Interviewer: The target is an IclR family transcriptional regulator from Micrococcales.

Target sequence: MPTQRDGTPVSVLARQLRILDTFDAGTVFLSLSEIAERSGLPMTTTHRLVAELVEERMLERLPDRSYQLGLRLWELAARTPRAMGLREIAAPMVQFVQGQVRQHTQLGVEGGYDVVYLDRASAPNAVVNATIVGGRISLGASAIGHVLLSDKPRAFLAKIVEAGIRRYTDKTPQTLDELVDVVDRVRELGYSVADGFIHPAARGMAAPIYGPDGRVLAGLGMVVPSGEPVNMRIVELLRSAARRVSQQMRAAYIDPDHPHALPGAKFRVLINSSKSSMEYFEGNEGG

Starting binder: MKEEIRKYLKILAKIAIILDVIAFENYKDPEDAIEFIKEVYKFLKRLVKEGMKDEELKEFLLEQLEFLMEDSIEFVKEIFKIMEEEEEE

The predicted pose of the binder on its target:
């Protein structure tokens, strides 16, 4: 029985999401018993909920009686502008950056208190990328997460700490003061460096991708070996690539009725999307 | 008009970054890559000028194509500079 420890029942929706969460990149086909094992739900409950998900086309049952994620999930994902439009625009740049540096390159967005990875380009001889093993990485622990937190208020950072940041190493931020210090550094520099925060031999780095509203929409990140000084050429490549994606997200997804979408608004589309740049530009025009 | 503008902007966004990558990867000199970018955008502007009847939509798209071209040139110049330093002895 999937009941919370304090006796509050787990909702039907929450249990169905646990079933969907049993599927990942390495496990595309699962039997009913494997779903039950991975979800932690009783077999009779799993059978009933899986049948409901199949009826709703969120799962598909295969001829060998295994299951895979259903076509309806793809259809719903295709309707979300942030995830699908961003991935389509950013994917060539993710591949380009990986090709130039030959290290794992990633695209991530906020999903609750975690980073949700929308795209990844892997390198066969790259350093271990712990941000993919096990699936979920807290916003507080990863370089992409720190970029995503850079336009968030202190109260949100406090919620990240309260929810708990898994300690991967002795460097992983654990307190509010530690997380604020890391995020403030990102605000100052315009990129993040998370050296040994998840794996001692790995350095995460990320740059922000801004949406049409000037807010941080995503992080473009990479994982490189630790132990050498930060290579500023790689940093500049990452920031330039992220800026290029930001330009296209602004151009492609700005509301046409928005004041900045009118023909006279080209300066804001041409200006780097940082808050400082936007404030300066608006001040100069307004006098 | 709002939906039509958004459709064109999404199409241009999908191909713009691909064109940048093609320009960088297929030319050794930044000047040749930039010339490629300029010729592609010149062609796209001609298609808008000759193929669109709505004057407001035409004006908007021509302005956006100029912006997209300038951004492409800036990006390609920057990438050549970054990668040139890696090739020095």
């Amino acid at each position: 029985m999937p009941t919370q420890r304090d006796g509050t029942p787990v909702s039907v929706l929450a249990r169905q999401l646990r079933i969907l969460d049993t599927f990942d990149a390495g496990t595309v086909f699962l039997s009913l018993s494997e779903i039950a094992e991975r979800s932690g739900l009783p077999m009779t409950t799993t059978h009933r909920l899986v049948a409901e998900l199949v009826e709703e086309r969120m799962l598909e049952r295969l001829p060998d009686r295994s299951y895979q994620l259903g076509l309806r999930l793809w259809e719903l994902a295709a309707r979300t502008p942030r995830a699908m439009g961003l991935r389509e625009i950013a994917a060539p740049m993710v591949q380009f950056v990986q090709g130039q540096v030959r290290q794992h390159t990633q695209l991530g967005v906020e999903g609750g208190y975690d980073v949700v990875y929308l795209d990844r380009a892997s390198a066969p001889n790259a350093v271990v990328n712990a941000t993919i093993v096990g699936g979920r990485i807290s916003l507080g622990a990863s370089a992409i997460g720190h970029v995503l937190l850079s336009d968030k208020p202190r109260a949100f950072l406090a919620k990240i700490v309260e929810a708990g940041i898994r300690r991967y190493t002795d460097k992983t931020p654990q307190t509010l003061d530690e997380l604020v210090d890391v995020v403030d550094r990102v605000r100052e520099l315009g990129y993040s460096v998370a050296d040994g925060f998840i794996h001692p031999a790995a350095r995460g780095m990320a740059a922000p991708i801004y949406g049409p509203d000037g807010r941080v929409l995503a992080g473009l990140g990479m994982v490189v070996p630790s132990g050498e000084p930060v290579n500023m050429r790689i940093v500049e490549l990452l920031r330039s690539a992220a800026r290029r994606v930001s330009q296209q997200m602004r151009a492609a997804y700005i509301d046409p009725d928005h004041p900045h979408a009118l023909p006279g608004a080209k300066f804001r589309v041409l200006i780097n999307s940082s808050k400082s740049s936007m404030e300066y530009f608006e001040g100069n025009e307004g006098g | 008009m709002k939906e039509e503008i958004r459709k064109y902007l999404k199409i241009l966004a999908k191909i713009a970054i691909i064109l940048d990558v093609i320009a960088f990867e297929n030319y050794k000199d930044p000047e040749d890559a930039i010339e490629f970018i300029k010729e592609v955008y010149k062609f796209l502007k001609r298609l808008v000028k000759e193929g669109m009847k709505d004057e407001e939509l035409k004006e908007f798209l021509l302005e956006q194509l100029e912006f997209l071209m300038e951004d492409s040139i800036e990006f390609v110049k920057e990438i050549f500079k970054i990668m040139e330093e890696e090739e020095e002895e």

Designer: All structures and binding effects here are computed predictions that experiments would have to confirm.

Interviewer: How would you characterise the effect of the binder swap Ile82Gly?

Designer: Very unfavourable: predicted binding suffers badly. Ile82, in the binder's third helix, rests against target Arg233, Glu236 and Leu237, and its backbone hydrogen-bonds to Arg233. The mutant has no reliable bound pose. Glycine removes the side chain and tends to loosen helices, and either could be responsible.

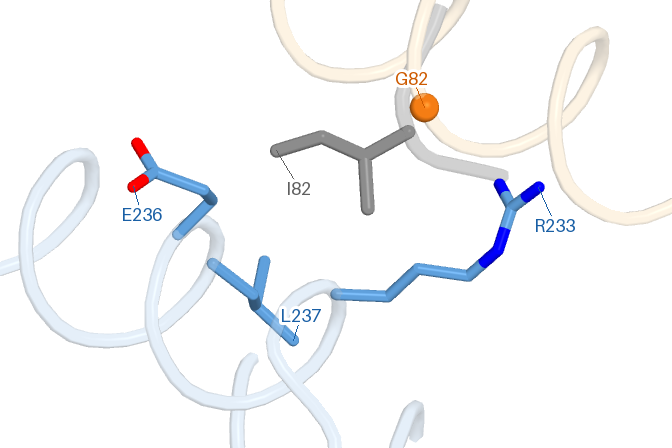
Ile82Gly overlaid on the earlier pose near target Arg233, Glu236 and Leu237, with the old side chain gray, the new orange and target residues blue. Here and below, any dashes link polar atoms that lie close in one sampled model; the description keeps to bonds found in a majority of the models.

Interviewer: Does Phe24Arg with Glu63Asp disrupt association?

Designer: Yes, predicted association weakens, and the binder's placement becomes uncertain. Phe24, in the first helix, lies against target Phe96, and Glu63, in the third, against target Pro263. Arginine puts a charge at an aromatic contact, while aspartate has less reach. Either swap could be the cause.

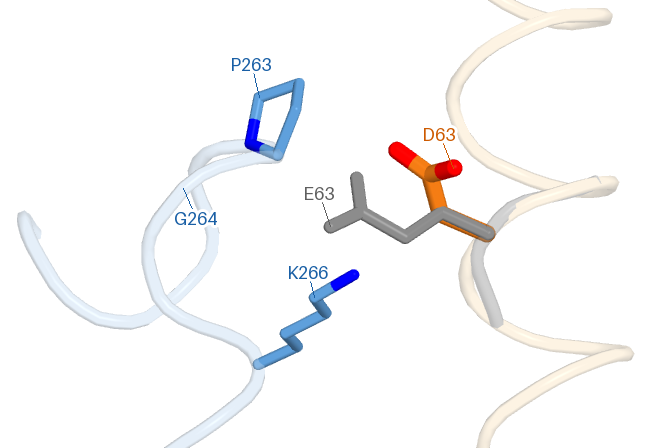
Glu63Asp overlaid on the earlier pose near target Pro263, Gly264 and Lys266.

Interviewer: Is Arg6Gln worth synthesizing for tighter binding?

Designer: Probably not; predicted binding looks unchanged. Arg6, in the first helix, only grazes target Ala252, Ile254 and Pro256, and glutamine is similarly peripheral, so the charge seems dispensable. A salt bridge appears between binder Glu86 and target Arg233, without evident benefit.

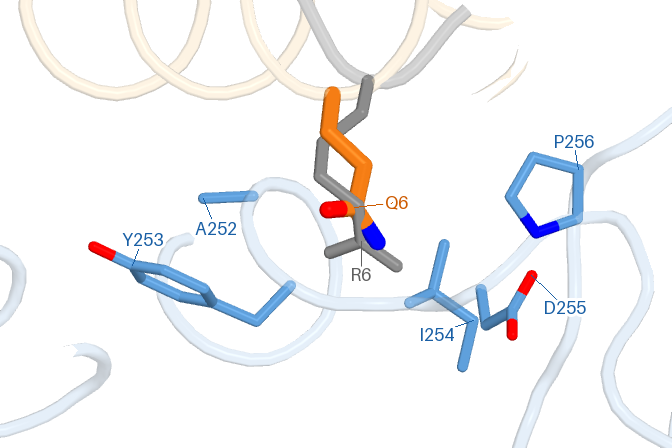
Arg6Gln beside the target stretch from Ala252 to Pro256.

Interviewer: Should Glu63Gln with Ser72Lys count as a gain-of-binding mutant?

Designer: No, it shows a large predicted loss, with no dependable pose. Glu63 gives up its charge beside target Pro263. Ser72, also in the third helix, hydrogen-bonds to target Arg244, and a long, positive lysine might crowd or repel that arginine. The two effects can't be separated.

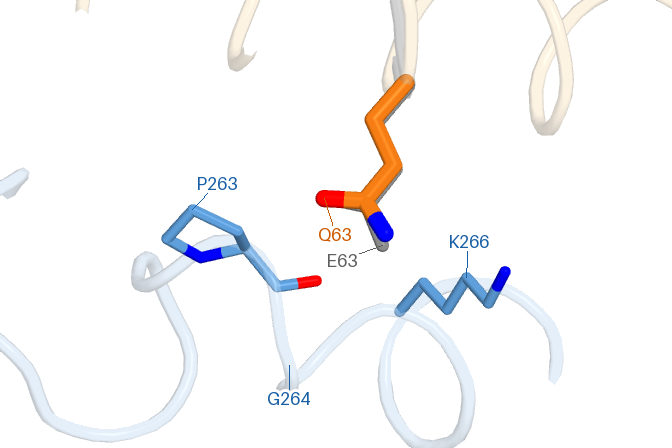
Glu63Gln overlaid on the earlier pose near target Pro263, Gly264 and Lys266.

Interviewer: What is the binding consequence of Val21Tyr with Phe67Met?

Designer: Decline, and the predicted drop is steep. Val21, in the first helix, meets target Phe96, while Phe67, in the third, has no stable target contact. Tyrosine may be too bulky there, or methionine may support the fold less well, but the mutant gives no trustworthy pose to judge from.

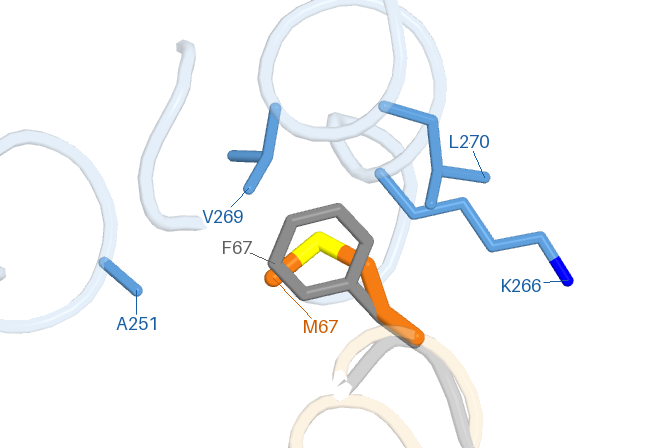
Phe67Met overlaid on the earlier pose near target Ala251, Lys266, Val269 and Leu270.

Interviewer: What effect does Glu63Phe with Ile82Arg have?

Designer: Predicted binding suffers severely, and the pose is again uncertain. A bulky ring replaces the glutamate at target Pro263, and a positive side chain replaces the isoleucine beside target Arg233 and Leu237. Like glycine, arginine may fail to supply hydrophobic packing at position 82, though the other swap could contribute.

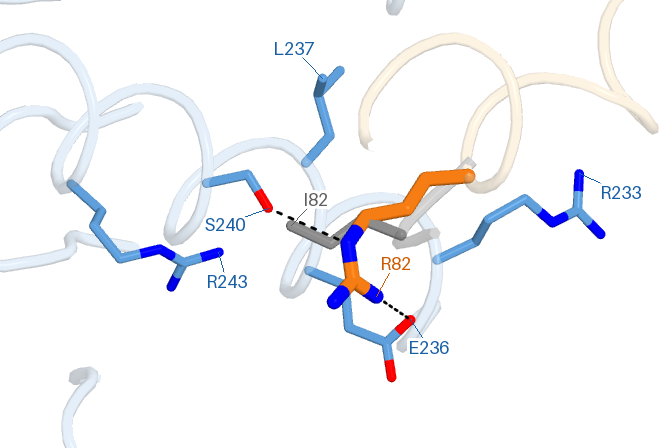
Ile82Arg near target Arg233, Glu236, Leu237, Ser240 and Arg243.

Interviewer: Does Glu86Asp disrupt association?

Designer: No, predicted association is essentially unaffected. Late in the third helix, both residues lean on target Arg233, and aspartate also forms a salt bridge with it. Either acid seems to suit this edge, perhaps because water competes for exposed charges.

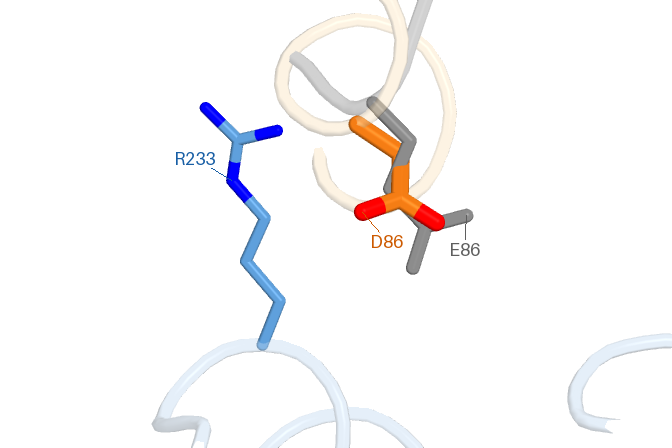
Glu86Asp beside target Arg233.

Interviewer: Would Leu12Phe with Met83Phe be worth making?

Designer: Probably not; modelled binding stays about level. In the first helix, either residue at position 12 just brushes target Gln248. In the third, Phe83 settles against target Gln100, which methionine hardly reaches. However, binder Ile17 loses contact with target Arg244, and binder Ile82 and Glu85 lose their hydrogen bond and packing, respectively, with target Arg233. Gains and losses may cancel.

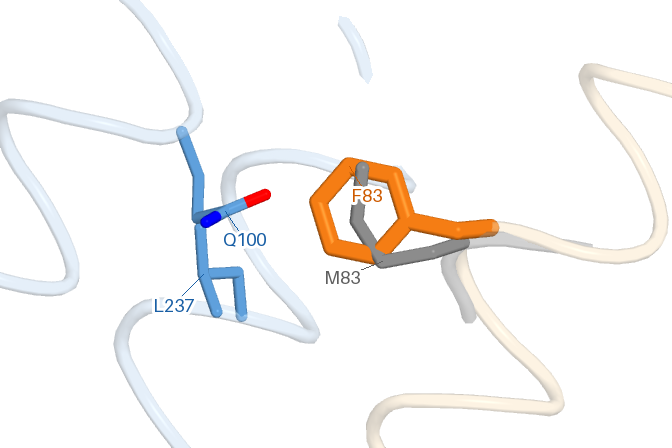
Met83Phe near target Gln100 and Leu237.

Interviewer: Is Met1Gly with Leu68Gln a gain-of-binding mutant?

Designer: Yes, the predicted gain is large, making it the running best. Position 1 has no lasting target contact either way. Leu68, in the third helix, skims target Arg244 and Gln248; glutamine does likewise and also grazes Ala251. Binder Ser72 loses its hydrogen bond to target Arg244. Glutamine may suit these polar neighbours, but the contacts don't explain the gain, and neither swap can take sole credit.

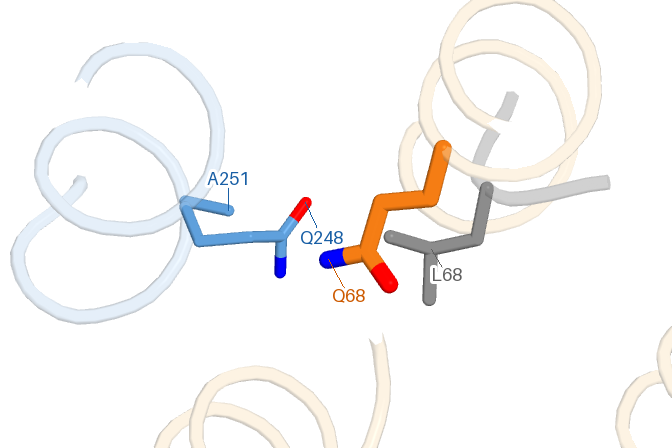
Leu68Gln near target Gln248 and Ala251.

Interviewer: On that background, what is your word for Lys10Phe?

Designer: Improvement, in the predictions, so it joins the running best. Lys10, in the first helix, lies against target Tyr253. Phenylalanine instead contacts target Gly85, Glu88 and Ile89. Its flat ring plausibly covers the helix surface exposed by the glycine and buries the neighbouring isoleucine.

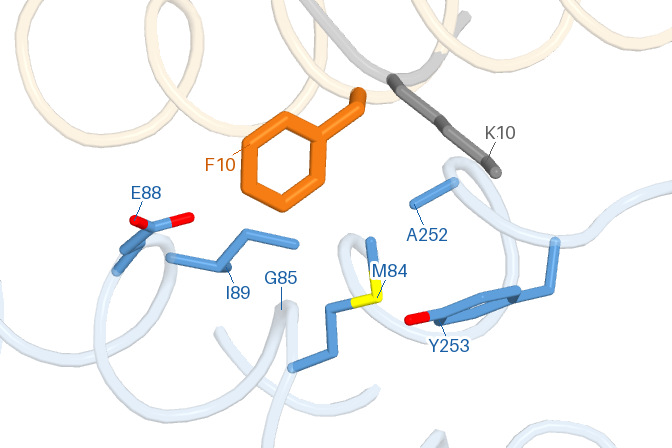
Lys10Phe among target Met84, Gly85, Glu88, Ile89, Ala252 and Tyr253.

Interviewer: How would you characterise Gln64Phe?

Designer: Favourable: predicted binding improves, and this swap is kept too. Gln64, in the third helix, has no consistent partner, whereas phenylalanine nestles against target Ala251, Ile254 and Ile271. Nearby, binder Glu59 now meets target Pro263, binder Phe60 meets target Phe267, and binder Glu63 hydrogen-bonds to the backbone of target Gly264. Filling this hydrophobic patch probably helps seat the adjoining target loop.

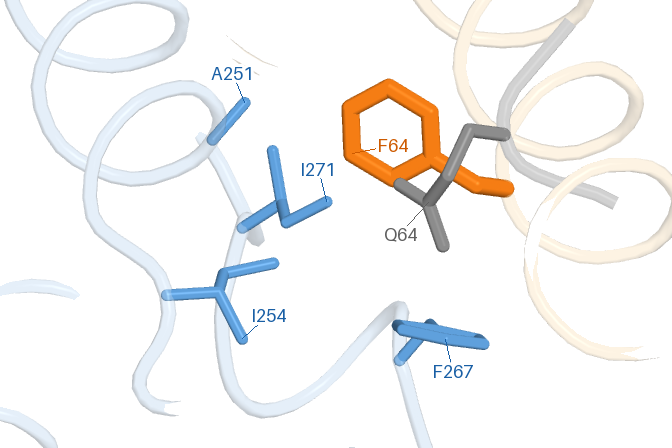
Gln64Phe among target Ala251, Ile254, Phe267 and Ile271.

Interviewer: Does Val21Ile with Glu56Asp disrupt association?

Designer: Yes, it is predicted to bind less well than the running best. Isoleucine keeps valine's contact with target Phe96 and adds Pro92, while position 56, in the third helix, has no firm contact either way. Binder Ser72 and Met83 gain contacts, but binder Lys14 loses its packing on target Glu88 and Ile89 and its salt bridge to Glu88. As with tyrosine, extra bulk at position 21 may be unwelcome, though neither swap appears alone.

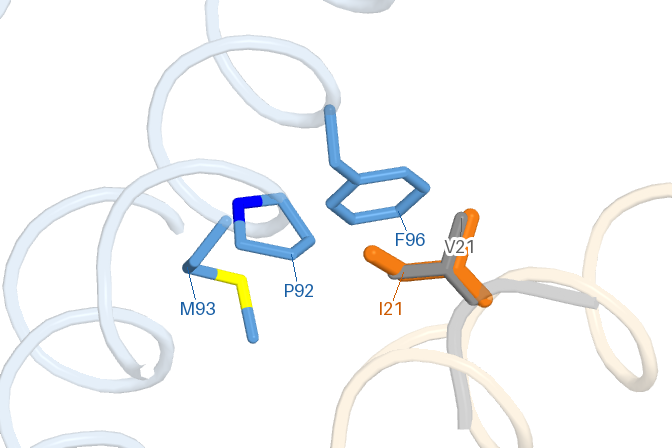
Val21Ile near target Pro92, Met93 and Phe96.

Interviewer: Is Ala13Val with Phe60Tyr worth synthesizing?

Designer: No, it is expected to bind worse. Ala13, in the first helix, fits against target Ile89, Gln248 and Ala252. Valine keeps Ile89 and Ala252 and makes a backbone hydrogen bond to Gln248. Tyr60 loses phenylalanine's contacts with target Ala261 and Phe267. The pose shifts, and binder Ile5, Leu9 and Phe10 lose contacts, although Ile17 and Ser72 engage target Arg244. Valine may act as a wedge, or tyrosine's hydroxyl may suit the nonpolar patch poorly.

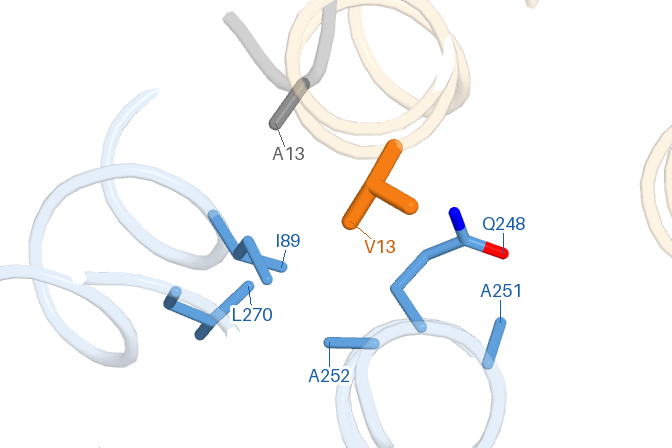
Ala13Val near target Ile89, Gln248, Ala251, Ala252 and Leu270.

Interviewer: Should Leu9Lys count as a gain?

Designer: No, it loses predicted binding. Lysine keeps leucine's contact between the first helix and target Ala252, and adds hydrogen bonds to the backbone of target Ala251 and Ile254. But binder Glu59 releases target Pro263, and binder Phe60 releases target Ala261 and Phe267. The new bonds apparently don't repay that lost packing.

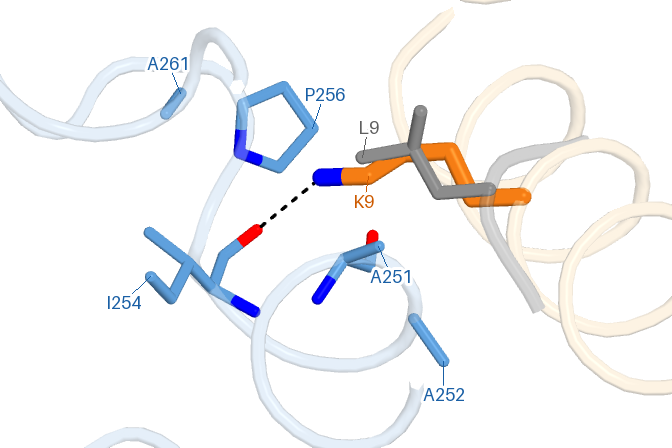
Leu9Lys near target Ala251, Ala252, Ile254, Pro256 and Ala261.

Interviewer: What is the consequence of Asp71Asn?

Designer: None to speak of in predicted binding, so the running best stands. Both residues lie against target Gln247 from the third helix, suggesting that shape matters more than charge here. Binder Lys14 loses contact with target Ile89 at no apparent cost.

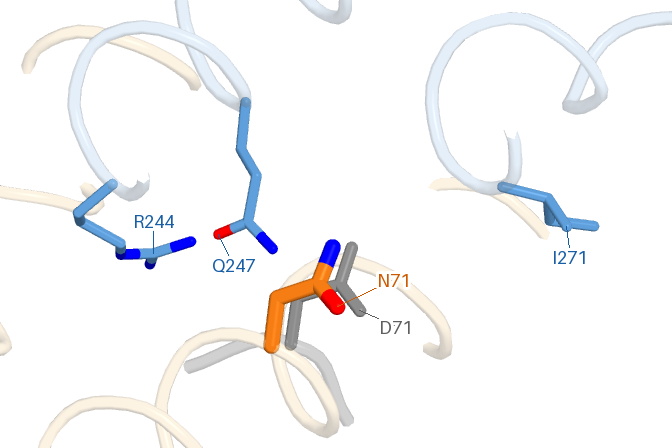
Asp71Asn near target Arg244, Gln247 and Ile271.

Interviewer: Which design comes out best overall?

Designer: The one carrying Met1Gly, Lys10Phe, Gln64Phe and Leu68Gln. It is predicted to bind far better than the start, with a confidently modelled interface in which binder Gln68 hydrogen-bonds to target Gln248.

Final binder: GKEEIRKYLFILAKIAIILDVIAFENYKDPEDAIEFIKEVYKFLKRLVKEGMKDEELKEFLLEFLEFQMEDSIEFVKEIFKIMEEEEEE

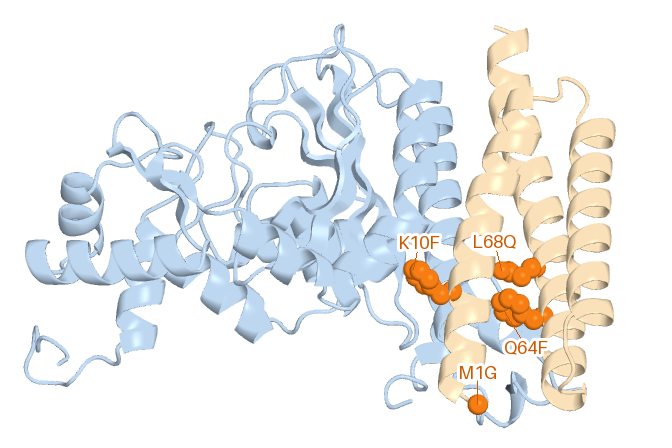
The final complex, with the target pale blue, the binder pale orange and side chains that differ from the start as orange spheres.

Interviewer: What does this target want from a binder?

Designer: The predictions favour hydrophobic packing from the first and third helices. The clearest evidence supports phenylalanine at 10 against target Gly85 and Ile89, phenylalanine at 64 against target Ala251, Ile254 and Ile271, leucine at 9 and isoleucine at 82. In the model, binder Ile17 and Phe75 also cover target Met93; binder Val21, Phe24 and Ile79 surround target Phe96; and binder Phe60 and Phe67 meet target Phe267.

Around these, binder Lys14 pairs with target Glu88, and binder Asp20, Glu70 and Glu78 with target Arg244, Arg268 and Arg243, respectively. Positions 6, 71 and 86 tolerate the polar swaps tried.

The predictions argue against glycine at 82 and against trading packing for hydrogen bonds at 9. More tentatively, since these swaps come in pairs, they favour keeping Gly1 with Gln68, retaining Phe60 and Glu63, and avoiding extra bulk at 13 and 21 or positive charge at 24, 72 and 82.